This tutorial works on a lipocalin-like protein from the bacterium Breznakibacter xylanolyticus; the sequence shown may be only one domain of it. Lipocalins are typically barrels of strands, and many carry small greasy molecules. The binder is a nanobody, a single antibody domain that reaches its target mostly through three loops, CDR1, CDR2 and CDR3. Every structure and every outcome here is computed, so read each change in binding as a prediction that nobody has measured.

Target sequence: MMKTIKMFGLLLMATLVFASCSKDDDDDAADVAGTKWETTYFYSYTKEGEYEDTDEYKTPTELKNEGEYEIIEFKSNKDFYIDNEKLGTWSQAGSTISVTIVYEGETIKKSFQISGNSITFNRDDSNKDTVYTETVIYTKMN

Starting binder: QVQLVESGGGLVQVGGSLRLSCVVSGSVAGFKSIGWYRQAPGKRREMVADILGKSLKRYAGSVKGRFTISRDNAKKTSYLQMNNVKPEDTGVYYCRLESWVDYWGQGTQVTVSS

Here is the predicted structure of the unmutated complex.
Amino acid sequence: MMKTIKMFGLLLMATLVFASCSKDDDDDAADVAGTKWETTYFYSYTKEGEYEDTDEYKTPTELKNEGEYEIIEFKSNKDFYIDNEKLGTWSQAGSTISVTIVYEGETIKKSFQISGNSITFNRDDSNKDTVYTETVIYTKMN
Amino acid sequence: QVQLVESGGGLVQVGGSLRLSCVVSGSVAGFKSIGWYRQAPGKRREMVADILGKSLKRYAGSVKGRFTISRDNAKKTSYLQMNNVKPEDTGVYYCRLESWVDYWGQGTQVTVSS
Repeated sequence: MMKTIKMFGLLLMATLVFASCSKDDDDDAADVAGTKWETTYFYSYTKEGEYEDTDEYKTPTELKNEGEYEIIEFKSNKDFYIDNEKLGTWSQAGSTISVTIVYEGETIKKSFQISGNSITFNRDDSNKDTVYTETVIYTKMN
Repeated sequence: QVQLVESGGGLVQVGGSLRLSCVVSGSVAGFKSIGWYRQAPGKRREMVADILGKSLKRYAGSVKGRFTISRDNAKKTSYLQMNNVKPEDTGVYYCRLESWVDYWGQGTQVTVSS
């Protein structure tokens, strides 16, 4: 069974978001220090064997009800926070934001892409038996 | 910080039922999976059941048809219903949340006796 129509529709929505971020806010290198960003879009794709599913949340209500809403914060002292809890540190090189998290002796690194008032996080945690991909978009809070 | 708290373990007779709960507290979102692993004495920790993404339920072959996993998305809580338990189901059951990091609970003991 294919869910081709939903996947194509979801890709179009993601494209529209990127197009919106390319307007007159020409600040791909904009410093994120001292800023907060809230989740405004969640998408995931999951496939294993014959099971295939997509999940997409685009409203605050959906995001909160599904546990995907969060506020990320880039403190001026380089601390990285999620929902008012320190999780690690951040650094920025142009449009790439790198986050480093240390948890129980493990160092985990993630990167985000910033364009205008949007930050995008993409994850691919697939293995040989399972496809899992995720896209999260955060919007700058005032 | 994020904490995973398992509950519901204990002594259960062969053929009986037990329900495990895992409550996630703290600030975490955007997680790939939530589920259950177990470890018997002298054995490696193994996956029992989990939910990938929001709805893809996966089961180890040894528990398929007997165990049922579910979750409450808003509460970030996972449940493992264990029915028709067997001696080989004995072990420590751990909750796992795959998020920015892998979070693990401290485990809850399940002991199946005749």

Both chains are numbered sequentially along these sequences. The site lies mainly on the target's strands, with a short helical stretch (K64 to E66) and some loops. It has two characters. One is acidic: E48, D53, D55, E66, E68, E70, D83, E85, D125 and E134. The other is greasy and aromatic, including I82, I101, Y103, F112, F121 and Y132. At the start, the binder's W100 in CDR3 sits among the greasy residues, while K32 in CDR1 and K54 and R58 in CDR2 face the acids. Each mutant below is made from the running best, the strongest predicted design so far.

Problem: The first mutant is S55D + Y103D. In the binder's CDR2, S55 hydrogen-bonds to the target's D53. In CDR3, the binder's Y103 rests against the target's own Y103. Is the S55D + Y103D mutant predicted to strengthen or weaken binding?

Solution: Neither; predicted binding stays about the same, and the starting design remains the running best. D55 holds no steady contact. D103 still touches the target's Y103 and hydrogen-bonds to it, but sits near E104, another negative charge. The pose shifts, and the binder's K32 forms a salt bridge with E68 while leaving D125 and Y132. Perhaps that gain offsets the cost of placing more negative charge by an acidic surface.

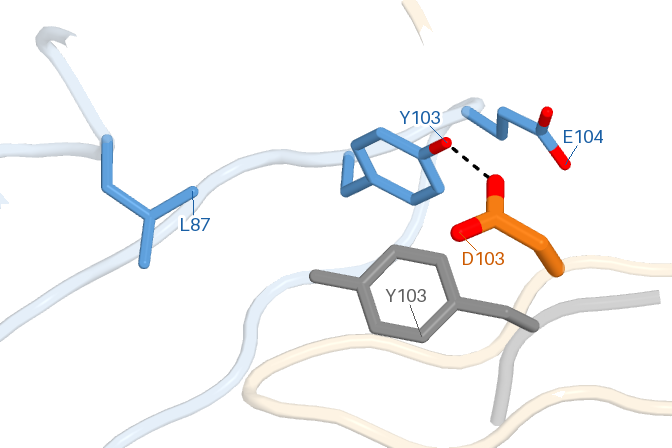
Y103D in close-up, with the old side chain in gray, the new one in orange and the target's L87, Y103 and E104 in blue. Only one of the repeated predictions is pictured each time, with dashes for its possible hydrogen bonds; the text goes by what most predictions agree on, which may be fewer bonds.

Problem: Now take G26L + A29R, both in CDR1. G26 only grazes the target's E85, and A29 lies against E68 and E70. Is this mutant a stronger or weaker binder than the running best?

Solution: Neither; it is modelled as about on par, so the running best is unchanged. L26 finds no steady contact. R29 keeps touching E68 and E70, adds V136, and makes salt bridges with E68, E70 and E134. Those charges match well, yet the prediction doesn't rise. One possible reason is that arginine must give up water to make such bonds, which can cancel much of their value.

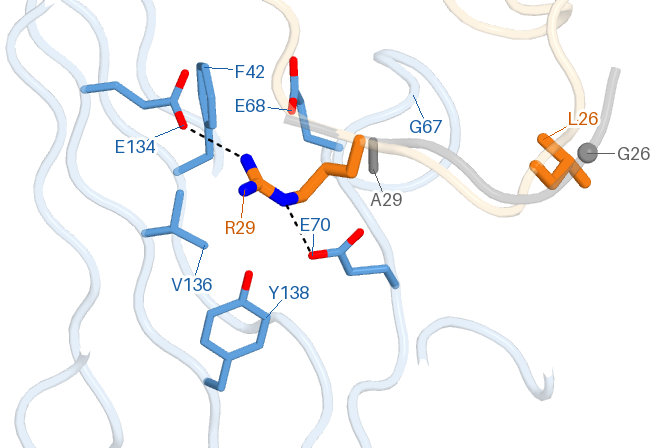
G26L and A29R beside the target's E68, E70, E134 and V136.

Problem: Next comes S99V + W100I in CDR3. S99 brushes the target's R123. W100 is surrounded by F80, I82, V99, I101, K110 and F112. What do these mutations do to the predicted strength of the complex?

Solution: They weaken it by a large margin, and the running best stays put. The model gives no pose for this mutant that can be trusted, so its new contacts can't be read. A likely reason is size and shape: isoleucine is greasy, but smaller than tryptophan and without its flat ring. The S99V change arrives at the same time, so the blame can't be fixed on W100I alone.

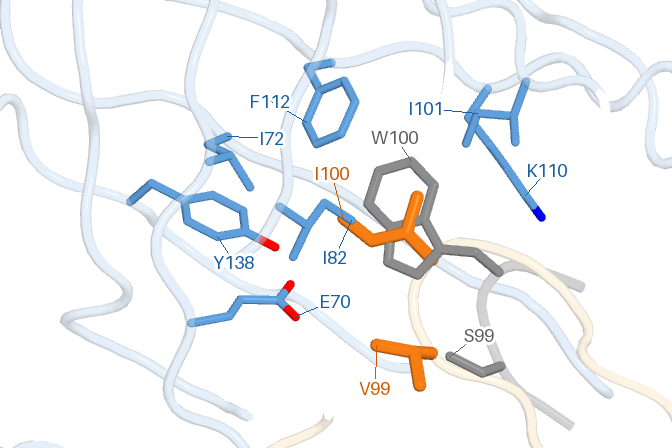
W100I and S99V near the target's I82, I101, K110 and F112.

Problem: Consider V28I + K54H. V28, in CDR1, barely meets the target's G67. K54, in CDR2, touches D55, Y57 and E68, forms a salt bridge with E68 and hydrogen-bonds to the backbone of E66. Is this mutant predicted to strengthen or weaken binding?

Solution: It is predicted to strengthen it, and it becomes the running best. H54 hydrogen-bonds to E66 and E68 and lies against both, along with F42 and Y57. The salt bridge to E68 passes to the binder's K32, and the binder's E98 pairs with R123. Histidine can both hydrogen-bond to acids and lay a ring on aromatic neighbors, which may suit this mixed spot. I28 makes only a passing contact, with D83, but the two mutations aren't tested apart.

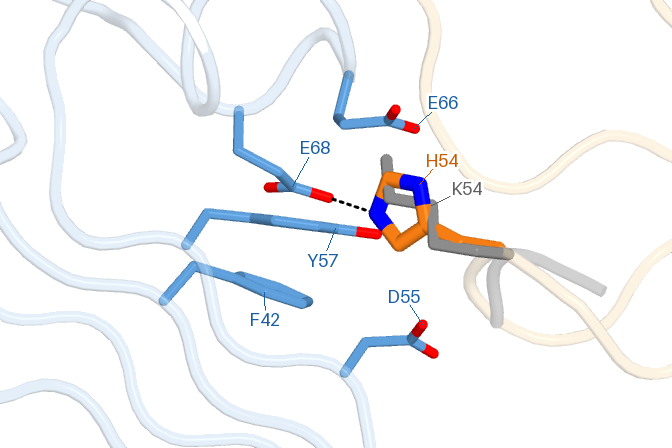
K54H with the target's F42, D55, Y57, E66 and E68.

Problem: This time there is a single mutation, F31I, in CDR1. F31 skims the target's E66 and G67. Is the F31I mutant a stronger or weaker binder than the running best?

Solution: Stronger, by prediction, so F31I is carried forward. The new side chain itself does little: I31 skims R123, Y132 and E134. The larger change is a shift of the whole pose. The binder's S27 now hydrogen-bonds to the backbone of I82, and its own backbone bonds to E85, while the salt bridges K32 to E68 and E98 to R123 disappear. A smaller side chain may let CDR1 settle differently, though the contacts don't fully explain the gain.

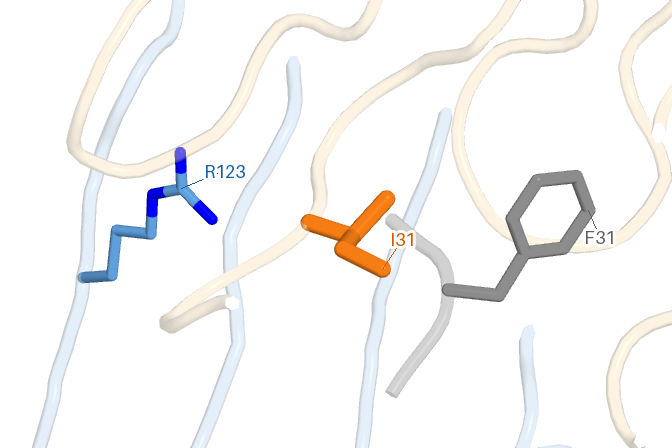
F31I near the target's R123, with the old binder laid onto the new pose.

Problem: Look at G26L + S27Q, neighbors in CDR1. G26 grazes the target's E85. S27 touches I82 and E85, hydrogen-bonds to the backbone of I82, and bonds to E85 through its own backbone. What does this pair do to the strength of the complex?

Solution: It weakens it, according to the model, and the running best is kept. L26 now rests on E85, but Q27 has only fleeting contacts with G67, E70, I82 and D83, and both of serine's hydrogen bonds are gone. Glutamine is bulkier, so it may not fit where small serine did. G26L also appears in an earlier mutant that comes out level, which points toward S27Q without proving it.

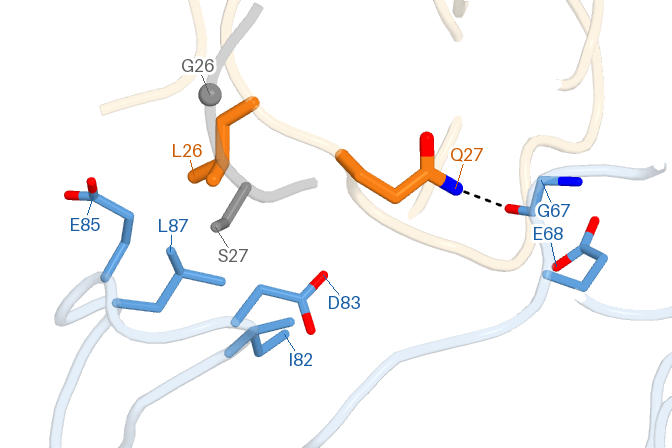
S27Q and G26L around the target's I82, D83 and E85.

Problem: Now try L52G + Y103R. In CDR2, L52 packs against the target's T46, T130 and Y132. In CDR3, the binder's Y103 meets the target's Y103. Is this mutant predicted to strengthen or weaken binding?

Solution: It is predicted to weaken it greatly, so the running best stands. G52 has no steady contact, and R103 makes a salt bridge with E106, but the binder takes up a different pose altogether. Glycine has no side chain to replace leucine's greasy contacts, and the new salt bridge evidently doesn't make up the difference. How much each mutation costs remains open.

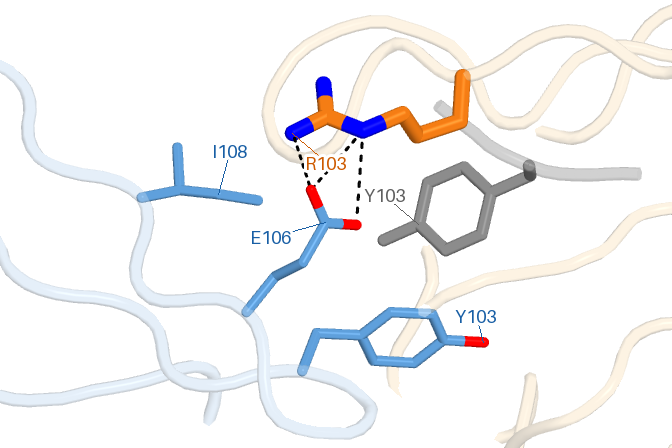
Y103R with the target's Y103, E106 and I108.

Problem: The next mutant, L52Y + H54M, changes CDR2 twice. L52 touches T46, T130 and Y132. H54 hydrogen-bonds to the target's E66 and E68 and also lies against F42, D55 and Y57. Is it a stronger or weaker binder than the running best?

Solution: Much weaker, the model predicts, and nothing is carried forward. Y52 hydrogen-bonds to R123 and still meets Y132, but loses T46 and T130. M54 keeps only Y57. The pose shifts, and S27 drops its bonds to I82 and E85. Methionine's side chain is a poor partner for acids, which may explain part of the loss; the tyrosine may contribute too.

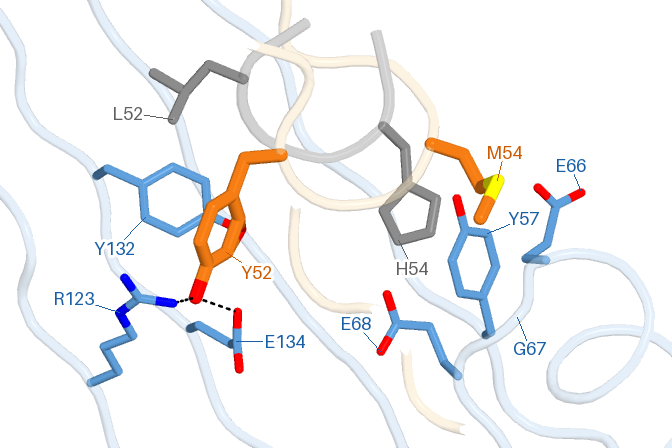
L52Y and H54M near the target's Y57, E66, E68, R123 and Y132.

Problem: Take S27N + V101I. S27 still hydrogen-bonds to the backbone of the target's I82, and its own backbone to E85. V101, in CDR3, packs on the target's Y103. What do these mutations do to the strength of the complex?

Solution: They weaken it, in prediction, and the running best is unchanged. N27 leaves I82 and E85 and settles against D83. I101 keeps Y103 and adds I108, while the binder's E98 comes close to D125, a like charge. The lost hydrogen bonds of S27 are a plausible cause, since isoleucine keeps its greasy contact, but the pair isn't separated.

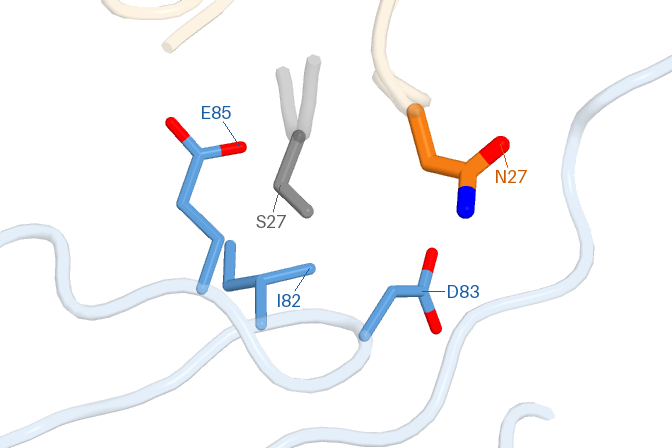
S27N beside the target's I82, D83 and E85.

Problem: Consider H54K + S55V in CDR2, which puts lysine back at position 54. H54 bonds to E66 and E68 and touches F42, D55 and Y57. S55 hydrogen-bonds to the target's Y51 and D53. Does this mutant raise or lower predicted binding?

Solution: Neither; predicted binding stays about the same, and the running best keeps its histidine. K54 regains the salt bridge with E68 and the hydrogen bond to the backbone of E66, but loses F42. V55 gives up both hydrogen bonds and simply rests on Y51. Lysine's positive charge plausibly suits these acids about as well as histidine does, so the advantage of H54 is less certain than it first looks.

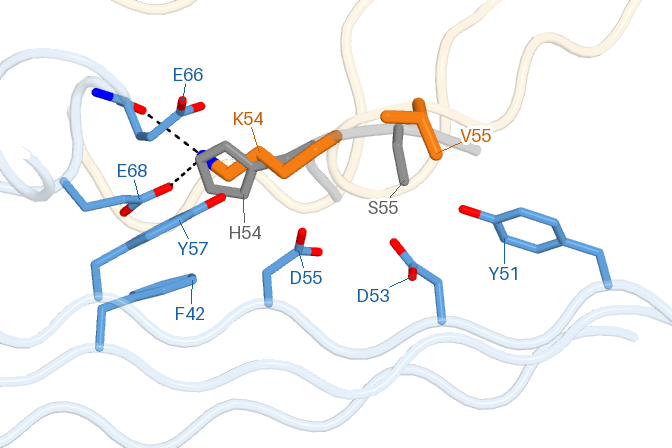
H54K and S55V with the target's F42, Y51, D53, E66 and E68.

Problem: Now I28V + G30H, both in CDR1, with the first restoring the original valine. I28 brushes the target's E70. G30 has no side chain, but its backbone hydrogen-bonds to R123. Is this mutant a stronger or weaker binder than the running best?

Solution: Stronger, by prediction, and it becomes the running best. H30's backbone bonds to both R123 and E68. Its side chain hydrogen-bonds to E70, E134 and Y138 and packs against F121, E134 and V136. S27 trades I82 and E85 for D83. A ring that can also hydrogen-bond probably suits this mix of acids and greasy residues. V28 only brushes G67, so it looks like the minor partner, though it isn't tested alone.

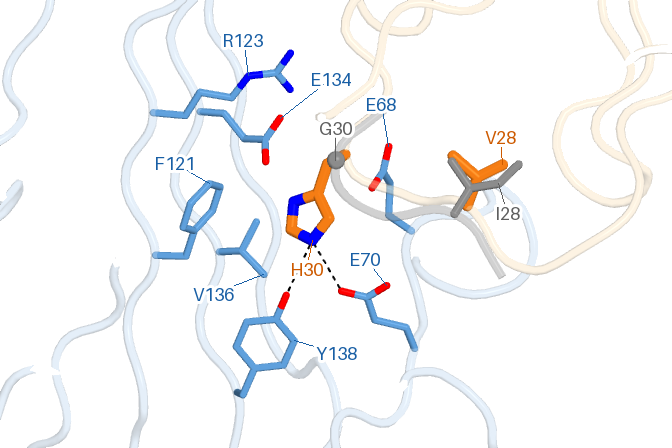
G30H and I28V among the target's E68, E70, F121, E134 and Y138.

Problem: Next is G53P + L56R in CDR2. G53 lightly meets the target's T46, D55 and Y132, and L56 packs on Y51. What does the pair do to the strength of the complex?

Solution: It weakens it severely in the model, so the running best holds. Taken alone, the new contacts look attractive: R56 forms a salt bridge with E48 and keeps Y51, and P53 packs on Y132. Elsewhere, L52 loses T46, K32 no longer packs on D125, and the backbone of I31 loses its bond to Y132. Proline is rigid, and it may force the loop out of a shape that glycine allows.

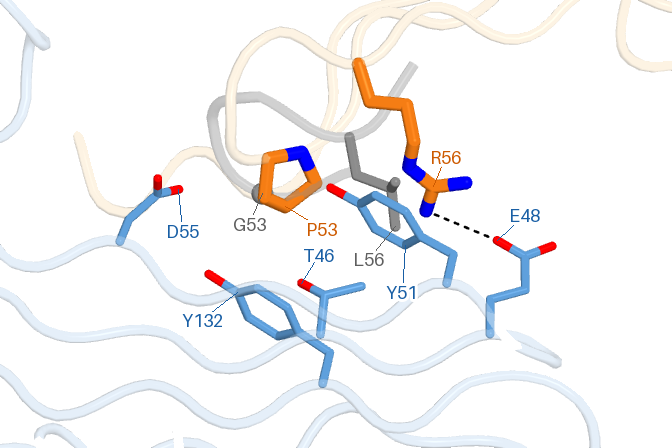
L56R and G53P near the target's E48, Y51, D55 and Y132.

Problem: Look at K32E + S99Q. K32, in CDR1, makes a salt bridge with the target's D125, hydrogen-bonds to its backbone and packs on Y132. S99, in CDR3, hydrogen-bonds to R123 through its own backbone. Is this mutant predicted to strengthen or weaken binding?

Solution: It is predicted to weaken it, and the running best remains. E32 still sits against D125 and Y132, but now sets one negative charge beside another. Q99 loses the backbone bond and merely grazes R123. Repulsion between E32 and D125 is the likeliest reason, with S99Q a possible contributor.

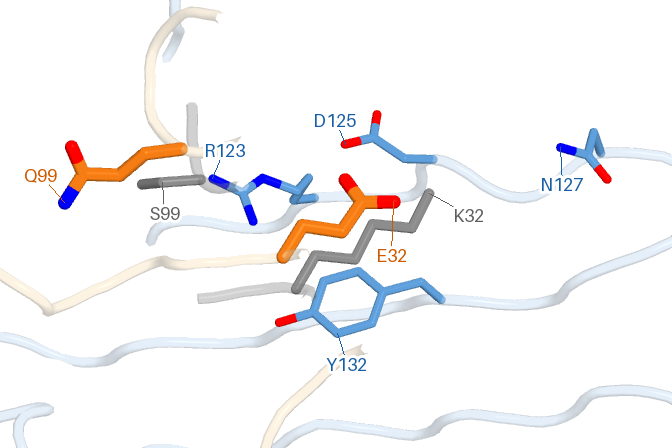
K32E and S99Q with the target's R123, D125 and Y132.

Problem: Take H30S + R58N. H30 hydrogen-bonds to the target's E70, E134 and Y138 and packs on F121, E134 and V136. R58, in CDR2, makes a salt bridge with E48. Is this mutant a stronger or weaker binder than the running best?

Solution: Weaker, the model says, so both original residues stay. S30 keeps its backbone bonds to E68 and R123 and hydrogen-bonds to R123 and E134, but loses the packing. N58 still hydrogen-bonds to E48, without a charge to offer it. Serine is small and has no ring, which may account for much of the drop, though R58N could share in it.

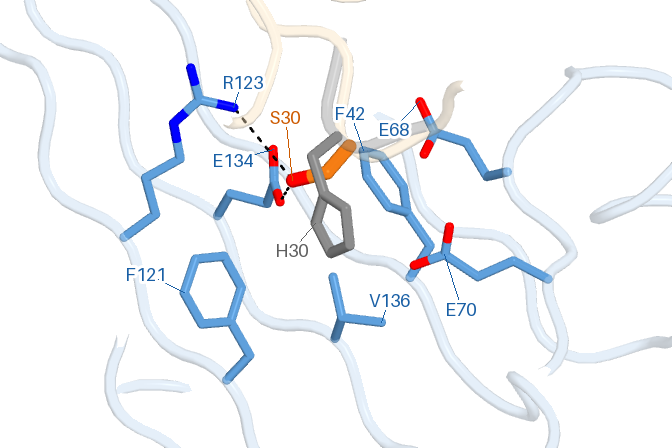
H30S beside the target's E70, F121, R123, E134 and V136.

Problem: Now L52M + V101P. L52 packs on the target's T46 and T130, and V101 on its Y103. What does this mutant do to the strength of the complex?

Solution: It weakens it drastically, in prediction, and is set aside. No reliable pose comes out of the model, so there are no new contacts to interpret. Methionine is greasy like leucine, which makes the size of the fall surprising. Proline's rigidity may disturb CDR3, but this pair can't show which mutation matters more.

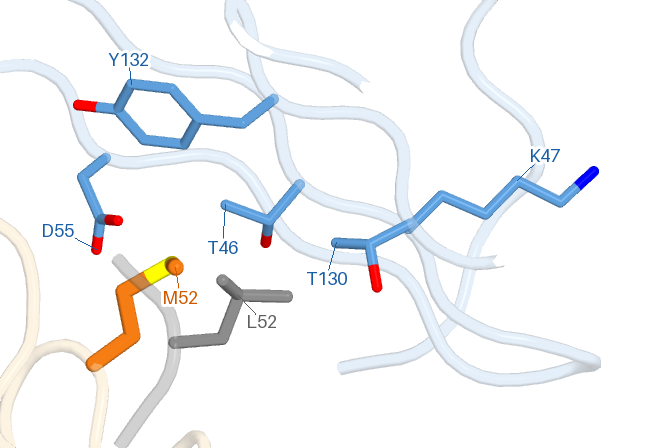
L52M near the target's T46, T130 and Y132, with the mutant laid onto the earlier design's pose.

Problem: Consider V28I + R58M. V28 scarcely meets the target's G67. R58 packs on E48 and holds it in a salt bridge. Is this mutant predicted to strengthen or weaken binding?

Solution: Neither; predicted binding stays about the same, and the running best is retained. I28 now packs on G67. M58 abandons E48 and rests on Y51, while S27 loses D83. Greasy contact with Y51 may stand in for the lost charge pairing, so the salt bridge at this position seems helpful rather than essential.

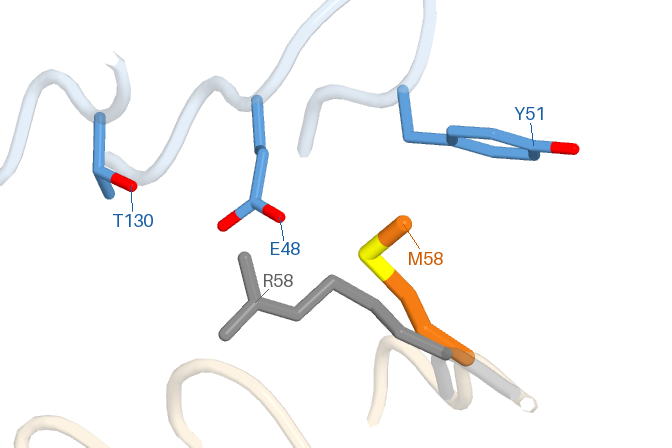
R58M with the target's E48, Y51 and T130.

Problem: Try A29T + W100H. A29 packs on the target's E68. W100 lies against I101, K110, F112 and F121. Is this mutant a stronger or weaker binder than the running best?

Solution: Far weaker, by prediction, and the running best is unchanged. T29 moves to E70, touching it and hydrogen-bonding to it. H100 reaches only I82 and K110. Histidine is smaller and more polar than tryptophan, a likely handicap among greasy residues, though A29T may add to the loss.

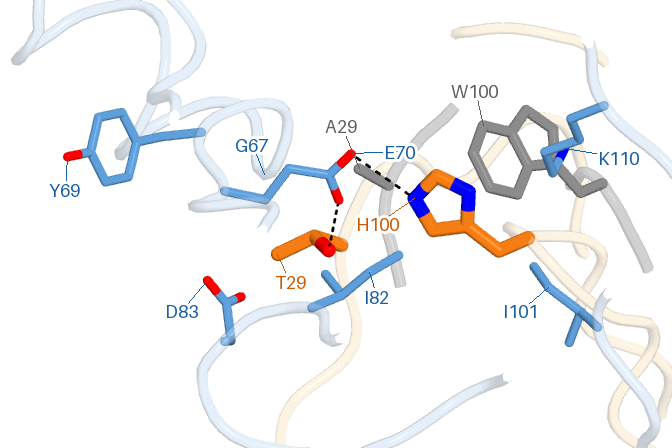
W100H and A29T near the target's E70, I82, I101 and K110.

The overall best is therefore the G30H mutant, which also carries F31I and K54H; position 28 is back to its original valine. It is predicted to bind far better than the starting design, and its modelled interface is confident.

Final binder: QVQLVESGGGLVQVGGSLRLSCVVSGSVAHIKSIGWYRQAPGKRREMVADILGHSLKRYAGSVKGRFTISRDNAKKTSYLQMNNVKPEDTGVYYCRLESWVDYWGQGTQVTVSS

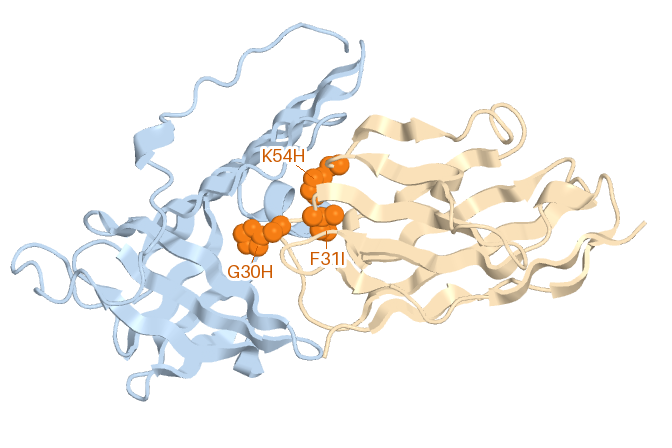
The whole final complex, with the target in pale blue, the binder in pale orange and the side chains that differ from the start as orange spheres.

What does this target want from a binder? In CDR3, the predictions favor a large aromatic side chain at W100, set among I101, K110, F112 and F121. Isoleucine and histidine there both go with large predicted losses, though each comes with a second mutation. In CDR2, they favor leucine at position 52: glycine, tyrosine and methionine all appear in much weaker mutants, again never alone.

Facing the acids, the predictions favor side chains that are positive or can hydrogen-bond. Position 54 accepts histidine or lysine near E66 and E68, while methionine is best avoided. At position 30, histidine reaches acids and greasy residues together, and serine appears in a weaker mutant. K32 suits D125, where glutamate brings like charges together. R58 pairs with E48, but methionine can apparently take its place.

In CDR1, isoleucine at position 31 is the one gain tested by itself, even if its contacts leave the reason unclear. Small S27 is worth keeping, since glutamine and asparagine both appear in weaker mutants. Positions 28 and 55 look tolerant.

Finally, the predictions advise caution with proline at positions 53 and 101, and with judging a mutation by its new bonds alone. Salt bridges from R29, R56 and R103 all look appealing, yet none of their mutants is predicted to improve binding.